Interviewer: The target is an addiction module antidote protein from Xanthomonadaceae.

Target sequence: MANLQTFDISAHLQDLETVAAYLDACLEEGGQELFLAGLGHVMKSHGMSDIVARAGLGSRSSAYRAFSSSGNPELASVGSVLDSLDLRLSVVPKEHSEVA

Starting binder, our first template: SKFEELYKFLKKNDPSLGRQFKKLASKNPEIRKFMEDLFEAAKSGSKSPEELQKEFNEYANKSGKTPKELARLSVAQRILPLLQQ

In silico complex, binder last:
């Protein structure tokens, strides 16, 4: 019987540089909805209970809902979660085609 | 078109995931075609849920693990259970 090897994205989300690049890629590839899903995956891989506590979120269950693709967390909550992961938001210019 | 059928299916089952896939598919024809083919196989019944899982795992294991590839795989990984229902 063949053993199906399950792809586990969480296994790739342990190192800080990889997490930052992944979240940027999520935002670029799929917008806010993919970004929130991606951030939720990162929170799970680092320990949801610990993140909820460090970021000052209300509960695990509300955090799971807020940091999902259909969630709408407050910007302050996003900032607190990122801070608990030793990350911060940065605003960069959009790239346009035909840059000389 | 195969994309429109898949997109309509996703919108019905998980609208947010449908929007994520639409954005991703517009830039990434390789993963778009892969998911269209999986959807067709699931819809026709030509592949079992286990066969669909095996093909996804093979695709994911062949993919590079750049941040963008991981983001794309995370969307595809969430679509797969909907195809296996």
């Amino acid at each position: 019987m063949a053993n199906l090897q399950t792809f586990d994205i969480s296994a790739h989300l342990q190192d800080l540089e990889t997490v930052a690049a992944y979240l940027d890629a999520c935002l670029e590839e799929g917008g806010q909805e993919l970004f929130l899903a991606g951030l939720g995956h990162v929170m799970k891989s680092h320990g949801m209970s610990d993140i909820v506590a460090r970021a000052g979120l209300g509960s695990r269950s509300s955090a799971y809902r807020a940091f999902s693709s259909s969630g709408n967390p407050e910007l302050a909550s996003v900032g607190s979660v990122l801070d608990s992961l030793d990350l911060r938001l940065s605003v960069v210019p959009k790239e346009h085609s035909e840059v000389a | 078109s195969k994309f429109e059928e898949l997109y309509k299916f996703l919108k019905k089952n998980d609208p947010s995931l449908g929007r994520q896939f639409k954005k991703l598919a517009s830039k990434n024809p390789e993963i778009r075609k892969f998911m269209e083919d999986l959807f067709e196989a699931a819809k026709s019944g030509s592949k079992s849920p286990e066969e669909l899982q095996k093909e996804f795992n093979e695709y994911a294991n062949k993919s590079g693990k750049t941040p963008k590839e991981l983001a794309r795989l995370s969307v595809a990984q969430r679509i797969l259970p909907l195809l296996q229902q």

Designer: Every structure and binding effect here is a computed prediction, not something measured in a laboratory.

Interviewer: The binder's Ser16, in helix 2, hydrogen-bonds to target Ser69. Would binding be better or worse after Ser16Asn?

Designer: Worse, by prediction. Asn16 only grazes target Ser70, and although new hydrogen bonds form elsewhere, the longer amide may fit this spot less well. The template stays.

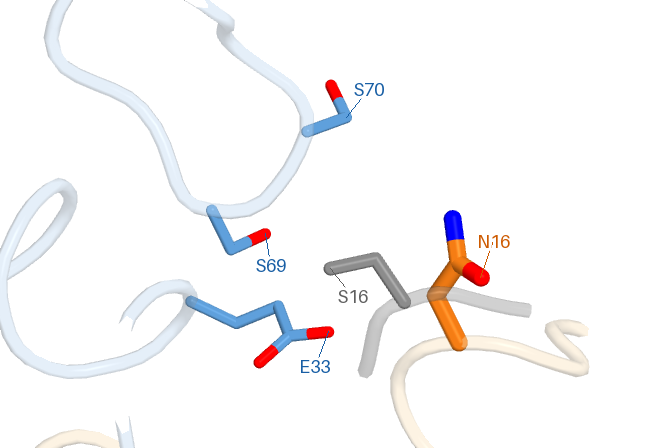
Ser16Asn, with the old side chain gray, the new one orange, and target Glu33, Ser69 and Ser70 blue. In every panel, a dashed line is a polar contact in that particular model; the discussion ignores those that don't recur across predictions.

Interviewer: In binder helix 5, Arg72 forms a salt bridge with target Glu29, Leu73 rests against target Phe7, and Gln77 hydrogen-bonds to that phenylalanine's backbone. Which way does affinity move with Arg72Ile, Leu73Ile and Gln77Glu?

Designer: It is predicted to stay put, so none is kept. Ile73 still meets target Phe7, but both polar links go. Binder Lys68 switches from target Glu28 to Glu29, perhaps compensating.

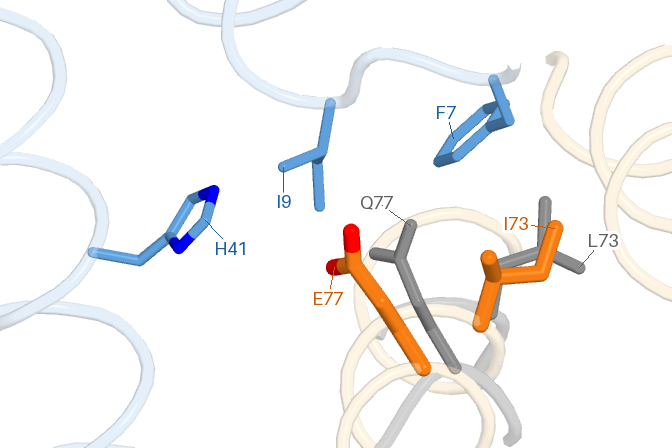
Gln77Glu and Leu73Ile with target Phe7, Ile9 and His41.

Interviewer: Binder Ser16 bonds to target Ser69, while in helix 5 Pro67 touches target Ala21 and Lys68 meets target Ala25 and Glu28. Would a candidate with Ser16Met, Pro67Ser and Lys68Gln beat the template?

Designer: Probably not; it is predicted to fall short. Met16 lies against target Glu33, and Ser67 bonds to the backbone of target Thr18 and Tyr22. Neutral Gln68 loses the salt bridge, a possible cost that cannot be separated from the other changes.

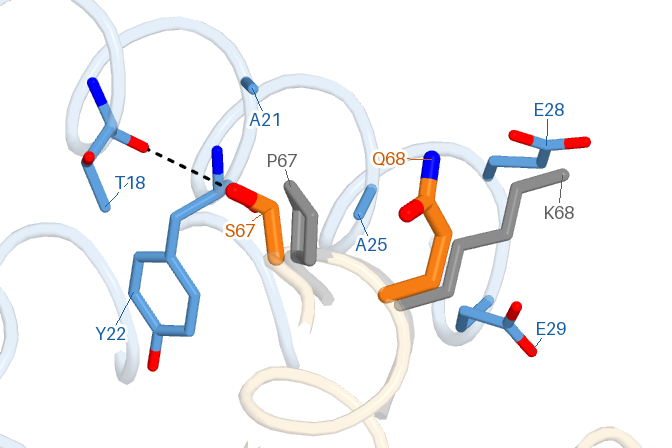
Pro67Ser and Lys68Gln with target Thr18, Ala21, Tyr22, Ala25, Glu28 and Glu29.

Interviewer: Binder Arg19 pairs with target Glu33, Ala60 touches target Phe7, and Ala71 sits against target Ala25 and Cys26. Would skipping the combination of Arg19Lys, Ala60Leu and Ala71Val mean missing a better binder?

Designer: No, predicted binding declines sharply. Lys19 and Leu60 keep their partners, and Val71 additionally reaches target Tyr22, Glu29 and Leu34. Bulk at either alanine site may crowd a close fit.

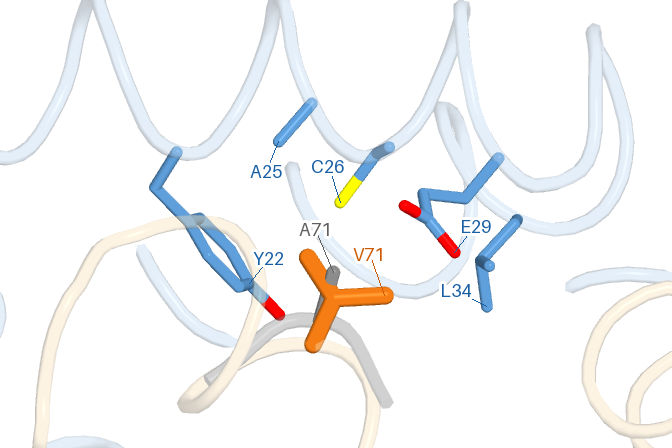
Ala71Val with target Tyr22, Ala25, Cys26, Glu29 and Leu34.

Interviewer: Would Ala60Lys alone, at that helix 4 contact with target Phe7, help or hurt?

Designer: Hurt, and badly, in the prediction. Lys60 hardly reaches the ring, and binder Phe56 and Leu73 lose it too. A long, charged side chain seems ill suited to this hydrophobic cluster.

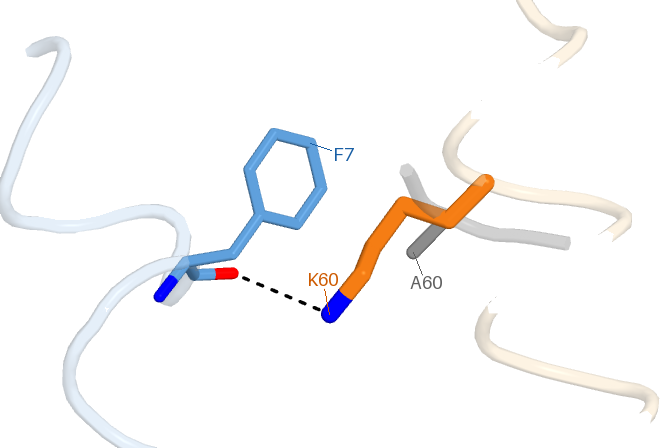
Ala60Lys with target Phe7.

Interviewer: Binder Lys68 leans on target Ala25 and pairs with target Glu28. Is binding better or worse after Lys68Arg?

Designer: Neither; it is expected to be similar, so lysine stays. Arg68 bridges both target Glu28 and Glu29, but extra salt bridges often add little where water competes.

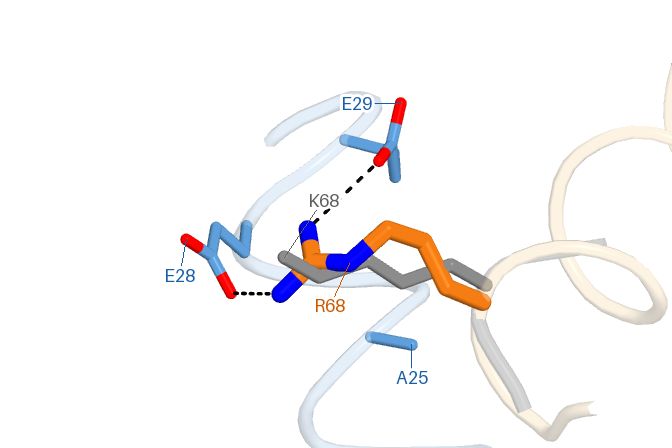
Lys68Arg with target Ala25, Glu28 and Glu29.

Interviewer: Binder Pro67, early in helix 5, rests on target Ala21. Where does affinity go with Pro67Gly?

Designer: Upward, by prediction, and this candidate becomes the template. Gly67 only brushes target Thr18, Ala21 and Tyr22, while binder Leu24 and Lys27 gain contacts with target Glu29. Removing the rigid ring may let the helices settle differently.

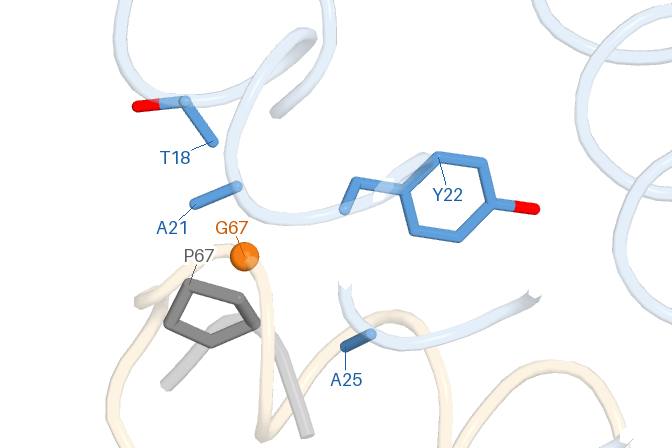
Pro67Gly with target Thr18, Ala21, Tyr22 and Ala25.

Interviewer: Target Glu29 now shares a backbone hydrogen bond with binder Leu24 and a salt bridge with Arg72; the binder's loop residue Gly64 has no steady partner. Would Leu24Met, Gly64Val and Arg72Phe together outdo the template?

Designer: Probably not; modelled binding is weaker. Val64 reaches target His12 and Phe72 lies against target Glu29, but both polar links to that glutamate vanish, which may contribute.

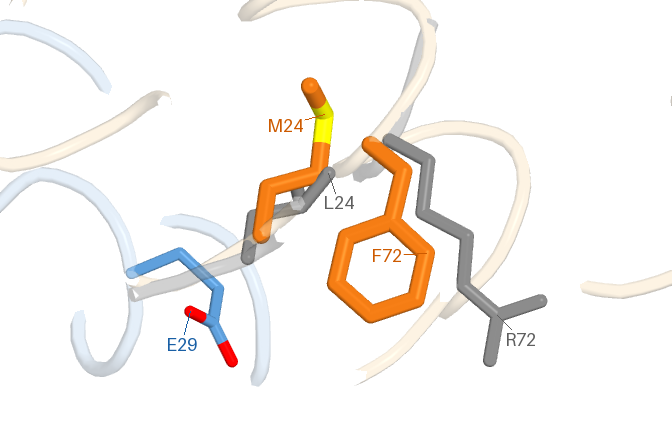
Leu24Met and Arg72Phe with target Glu29, the old binder overlaid on the new pose.

Interviewer: Lys65, in the same binder loop, touches target His12. Would dropping Lys65Tyr from the panel cost us a better binder?

Designer: No, drop it; predicted binding declines. Tyr65 finds no stable partner, and helix 2 loses links to target Glu33 and Ser69. The flexible lysine may suit this loop better than a ring.

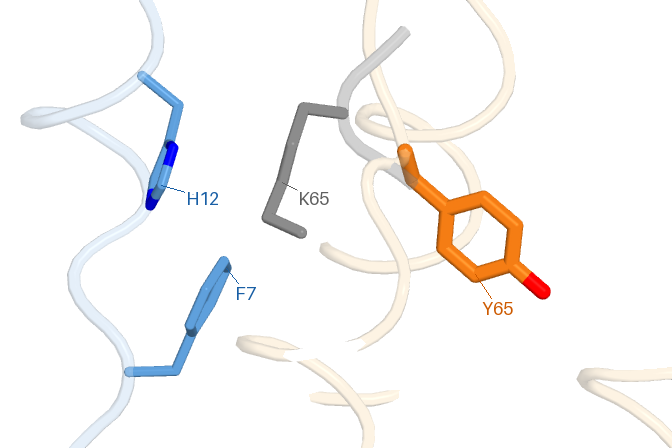
Lys65Tyr with target Phe7 and His12.

Interviewer: Binder Lys23 touches target Gly30, while Asn57 and Gln77 bond to the target backbone at Gln5 and Phe7. Do Lys23Ser, Asn57Pro and Gln77Ile together help or hurt?

Designer: They hurt predicted binding greatly. Ser23 just skims target Glu29, Pro57 meets target Gln5, and Ile77 meets target Phe7 and Ile9. Both backbone bonds go, and proline may distort helix 4, though no single cause is isolated.

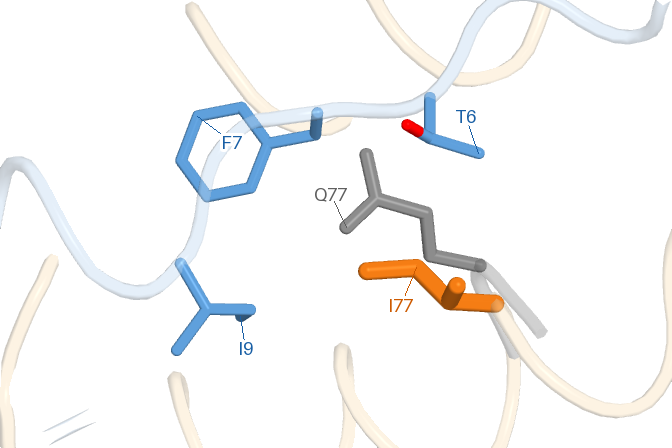
Gln77Ile with target Thr6, Phe7 and Ile9.

Interviewer: Binder Gln20 lies against target Glu33 and Leu34, Asn28 bonds to target Glu29, and Gln77 holds target Phe7 and Ile9. Which way does affinity move with Gln20Leu, Asn28Ser and Gln77Glu?

Designer: Steeply downward, as computed. Leu20 adds target Gly30, but Ser28 and Glu77 lose their hydrogen bonds. Since an earlier combination tolerates Glu77, it cannot simply take the blame.

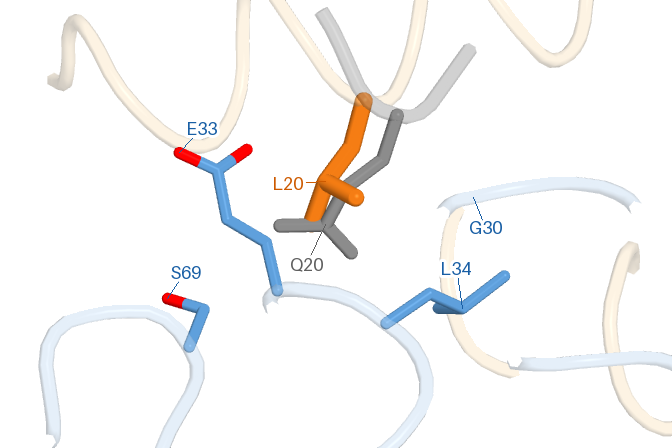
Gln20Leu with target Gly30, Glu33, Leu34 and Ser69.

Interviewer: Binder Gly64 makes no lasting target contact. Would a candidate with only Gly64Val beat the template?

Designer: Probably not; it is predicted to fall far short. Val64 reaches target Phe7, but helix 2 loses contacts with target Glu29, Leu34 and Ser69. In this template, a stiffer loop may shift the binder.

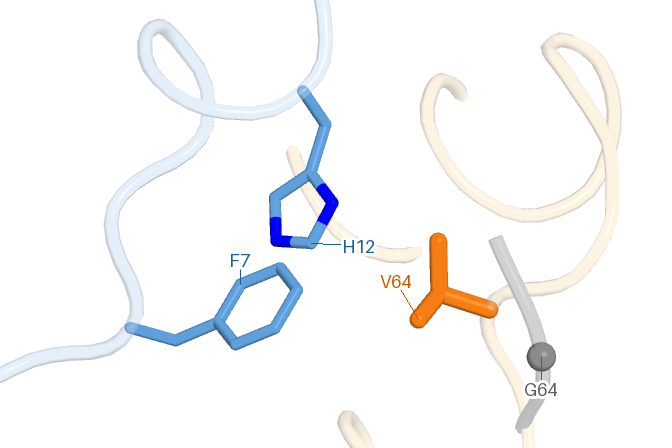
Gly64Val with target Phe7 and His12.

Interviewer: Back to binder Gln20, in helix 2 beside target Glu33 and Leu34. Would I miss a better binder by omitting Gln20Phe?

Designer: No, expected binding falls heavily. Phe20 has no steady partner, and binder Ser16 and Arg19 lose their links to target Glu33. The ring probably sits poorly at this polar edge.

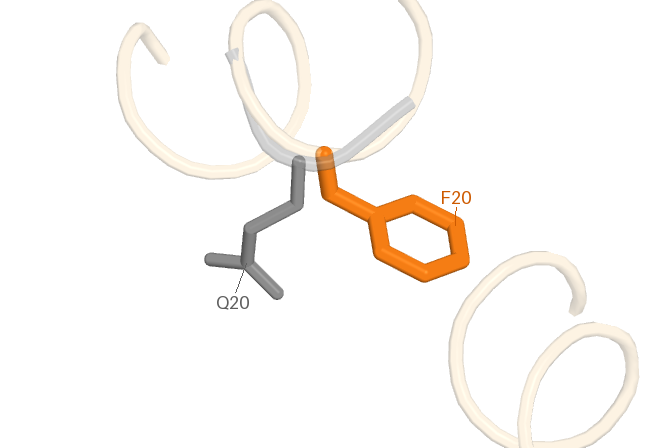
Gln20Phe, the old binder overlaid on the new pose, with no target residue near enough to draw.

Interviewer: Binder Ser74, in helix 5, lightly touches target Ile9, Tyr22 and Leu34. Would Ser74Ala help or hurt?

Designer: Hurt, according to the prediction. Ala74 touches the same residues just as faintly, so local contacts do not explain it. The missing hydroxyl may matter, since it bonds to target Tyr22 in several other candidates.

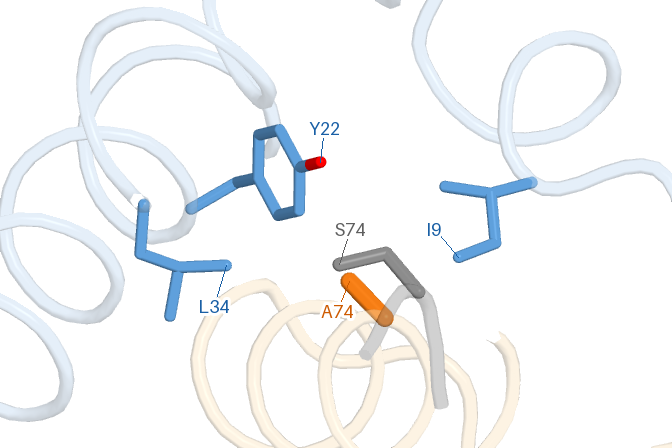
Ser74Ala with target Ile9, Tyr22 and Leu34.

Interviewer: Take binder Gln20 again, against target Glu33 and Leu34, along with binder Asn28 and Gln77, which bond to target Glu29 and Phe7. Is binding better or worse after Gln20Tyr, Asn28Tyr and Gln77Leu?

Designer: Worse, as modelled. Tyr20 hydrogen-bonds to target Gly30 and Glu33, but Tyr28 only grazes target Glu29, and Leu77 offers target Phe7 and Ile9 packing alone. Binder Arg19 also gives up its salt bridge with target Glu33. The new bonds apparently do not repay the losses, though no one mutation is isolated as the cause.

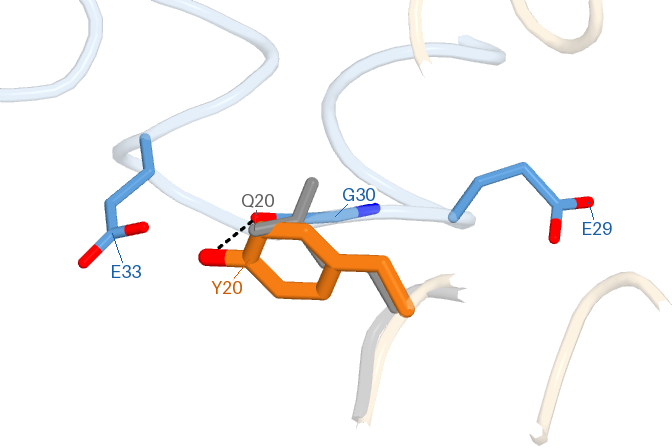
Gln20Tyr with target Glu29, Gly30 and Glu33, the old binder overlaid on the new pose.

Interviewer: Binder Leu24 has its backbone bond to target Glu29, Gly64 is unengaged, and Ser74 skims target Ile9, Tyr22 and Leu34. Where does affinity go with Leu24Met, Gly64Val and Ser74His?

Designer: Upward, by prediction, and all three enter the template. Met24 has no steady contact, Val64 meets target Phe7, and His74 nestles against target Ile9, Leu34 and Ala37 while hydrogen-bonding to target Tyr22. A polar ring plausibly fills space that serine leaves empty. Still, histidine never appears alone, so the credit belongs to the combination.

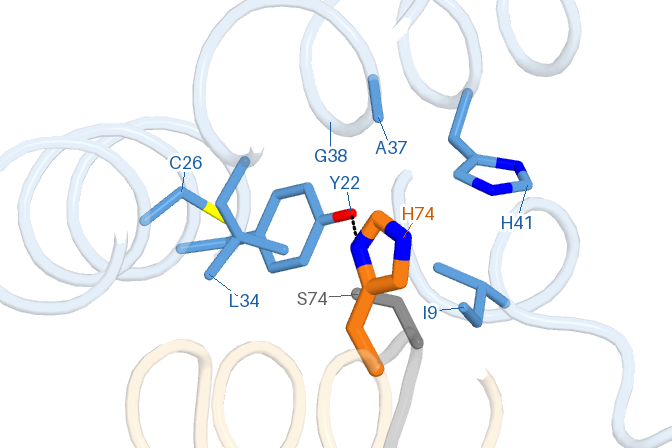
Ser74His with target Ile9, Tyr22, Cys26, Leu34, Ala37, Gly38 and His41.

Interviewer: Binder Phe56, in helix 4, now rests against target Phe7. Would Phe56Val beat this template?

Designer: Probably not; predicted binding is far weaker. Val56 loses the contact, and binder Asn57 loses its bond to the target backbone. Valine is likely too short to support the target's ring.

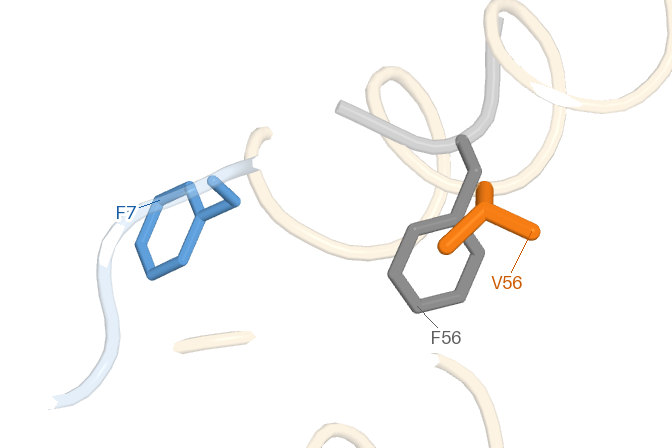
Phe56Val with target Phe7.

Interviewer: Binder Asn57 bonds to the backbone of target Phe7. Would leaving out Asn57Ala mean missing a better binder?

Designer: No, it is predicted to bind about the same, so asparagine stays. Ala57 sits against target Gln5 and Thr6, which may offset the lost bond.

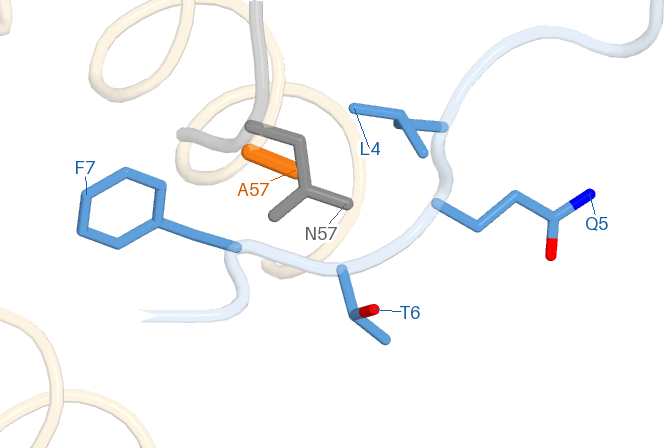
Asn57Ala with target Leu4, Gln5, Thr6 and Phe7.

Interviewer: Which design comes out best overall?

Designer: The one carrying Leu24Met, Gly64Val, Pro67Gly and Ser74His. It is predicted to bind far better than the start, with a confidently modelled interface.

Its sequence: SKFEELYKFLKKNDPSLGRQFKKMASKNPEIRKFMEDLFEAAKSGSKSPEELQKEFNEYANKSVKTGKELARLHVAQRILPLLQQ

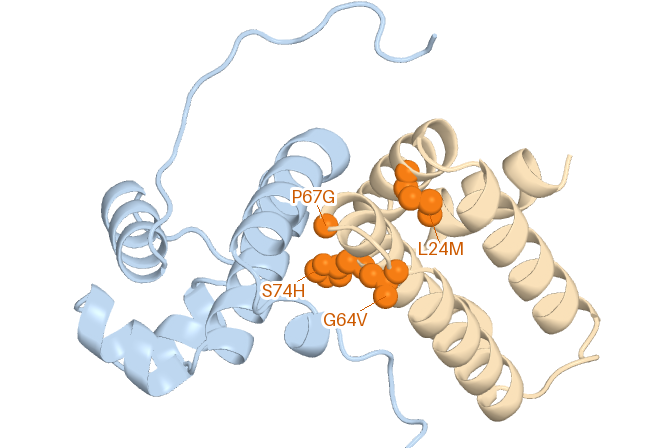
The final complex, target pale blue and binder pale orange, with side chains that differ from the start as orange spheres.

Interviewer: What does this target want from a binder?

Designer: The predictions favor a hydrophobic cradle for target Phe7, including aromatic Phe56, small Ala60 and Leu70 on the binder. Along helix 5, they favor Gly67, with Leu70, Ala71 and Val75 covering the patch around target Tyr22 and Leu34. His74 adds packing and a hydrogen bond there, and is favored in company with Met24 and Val64.

Binder positions 57 and 68 tolerate alanine and arginine respectively. The predictions argue against lysine at 60, valine at 56, phenylalanine at 20, asparagine at 16, tyrosine at 65, alanine at 74 and valine at 64 on its own. Extra contacts in one place often come with losses in another, so the predictions favor side chains that suit the fit of the whole binder.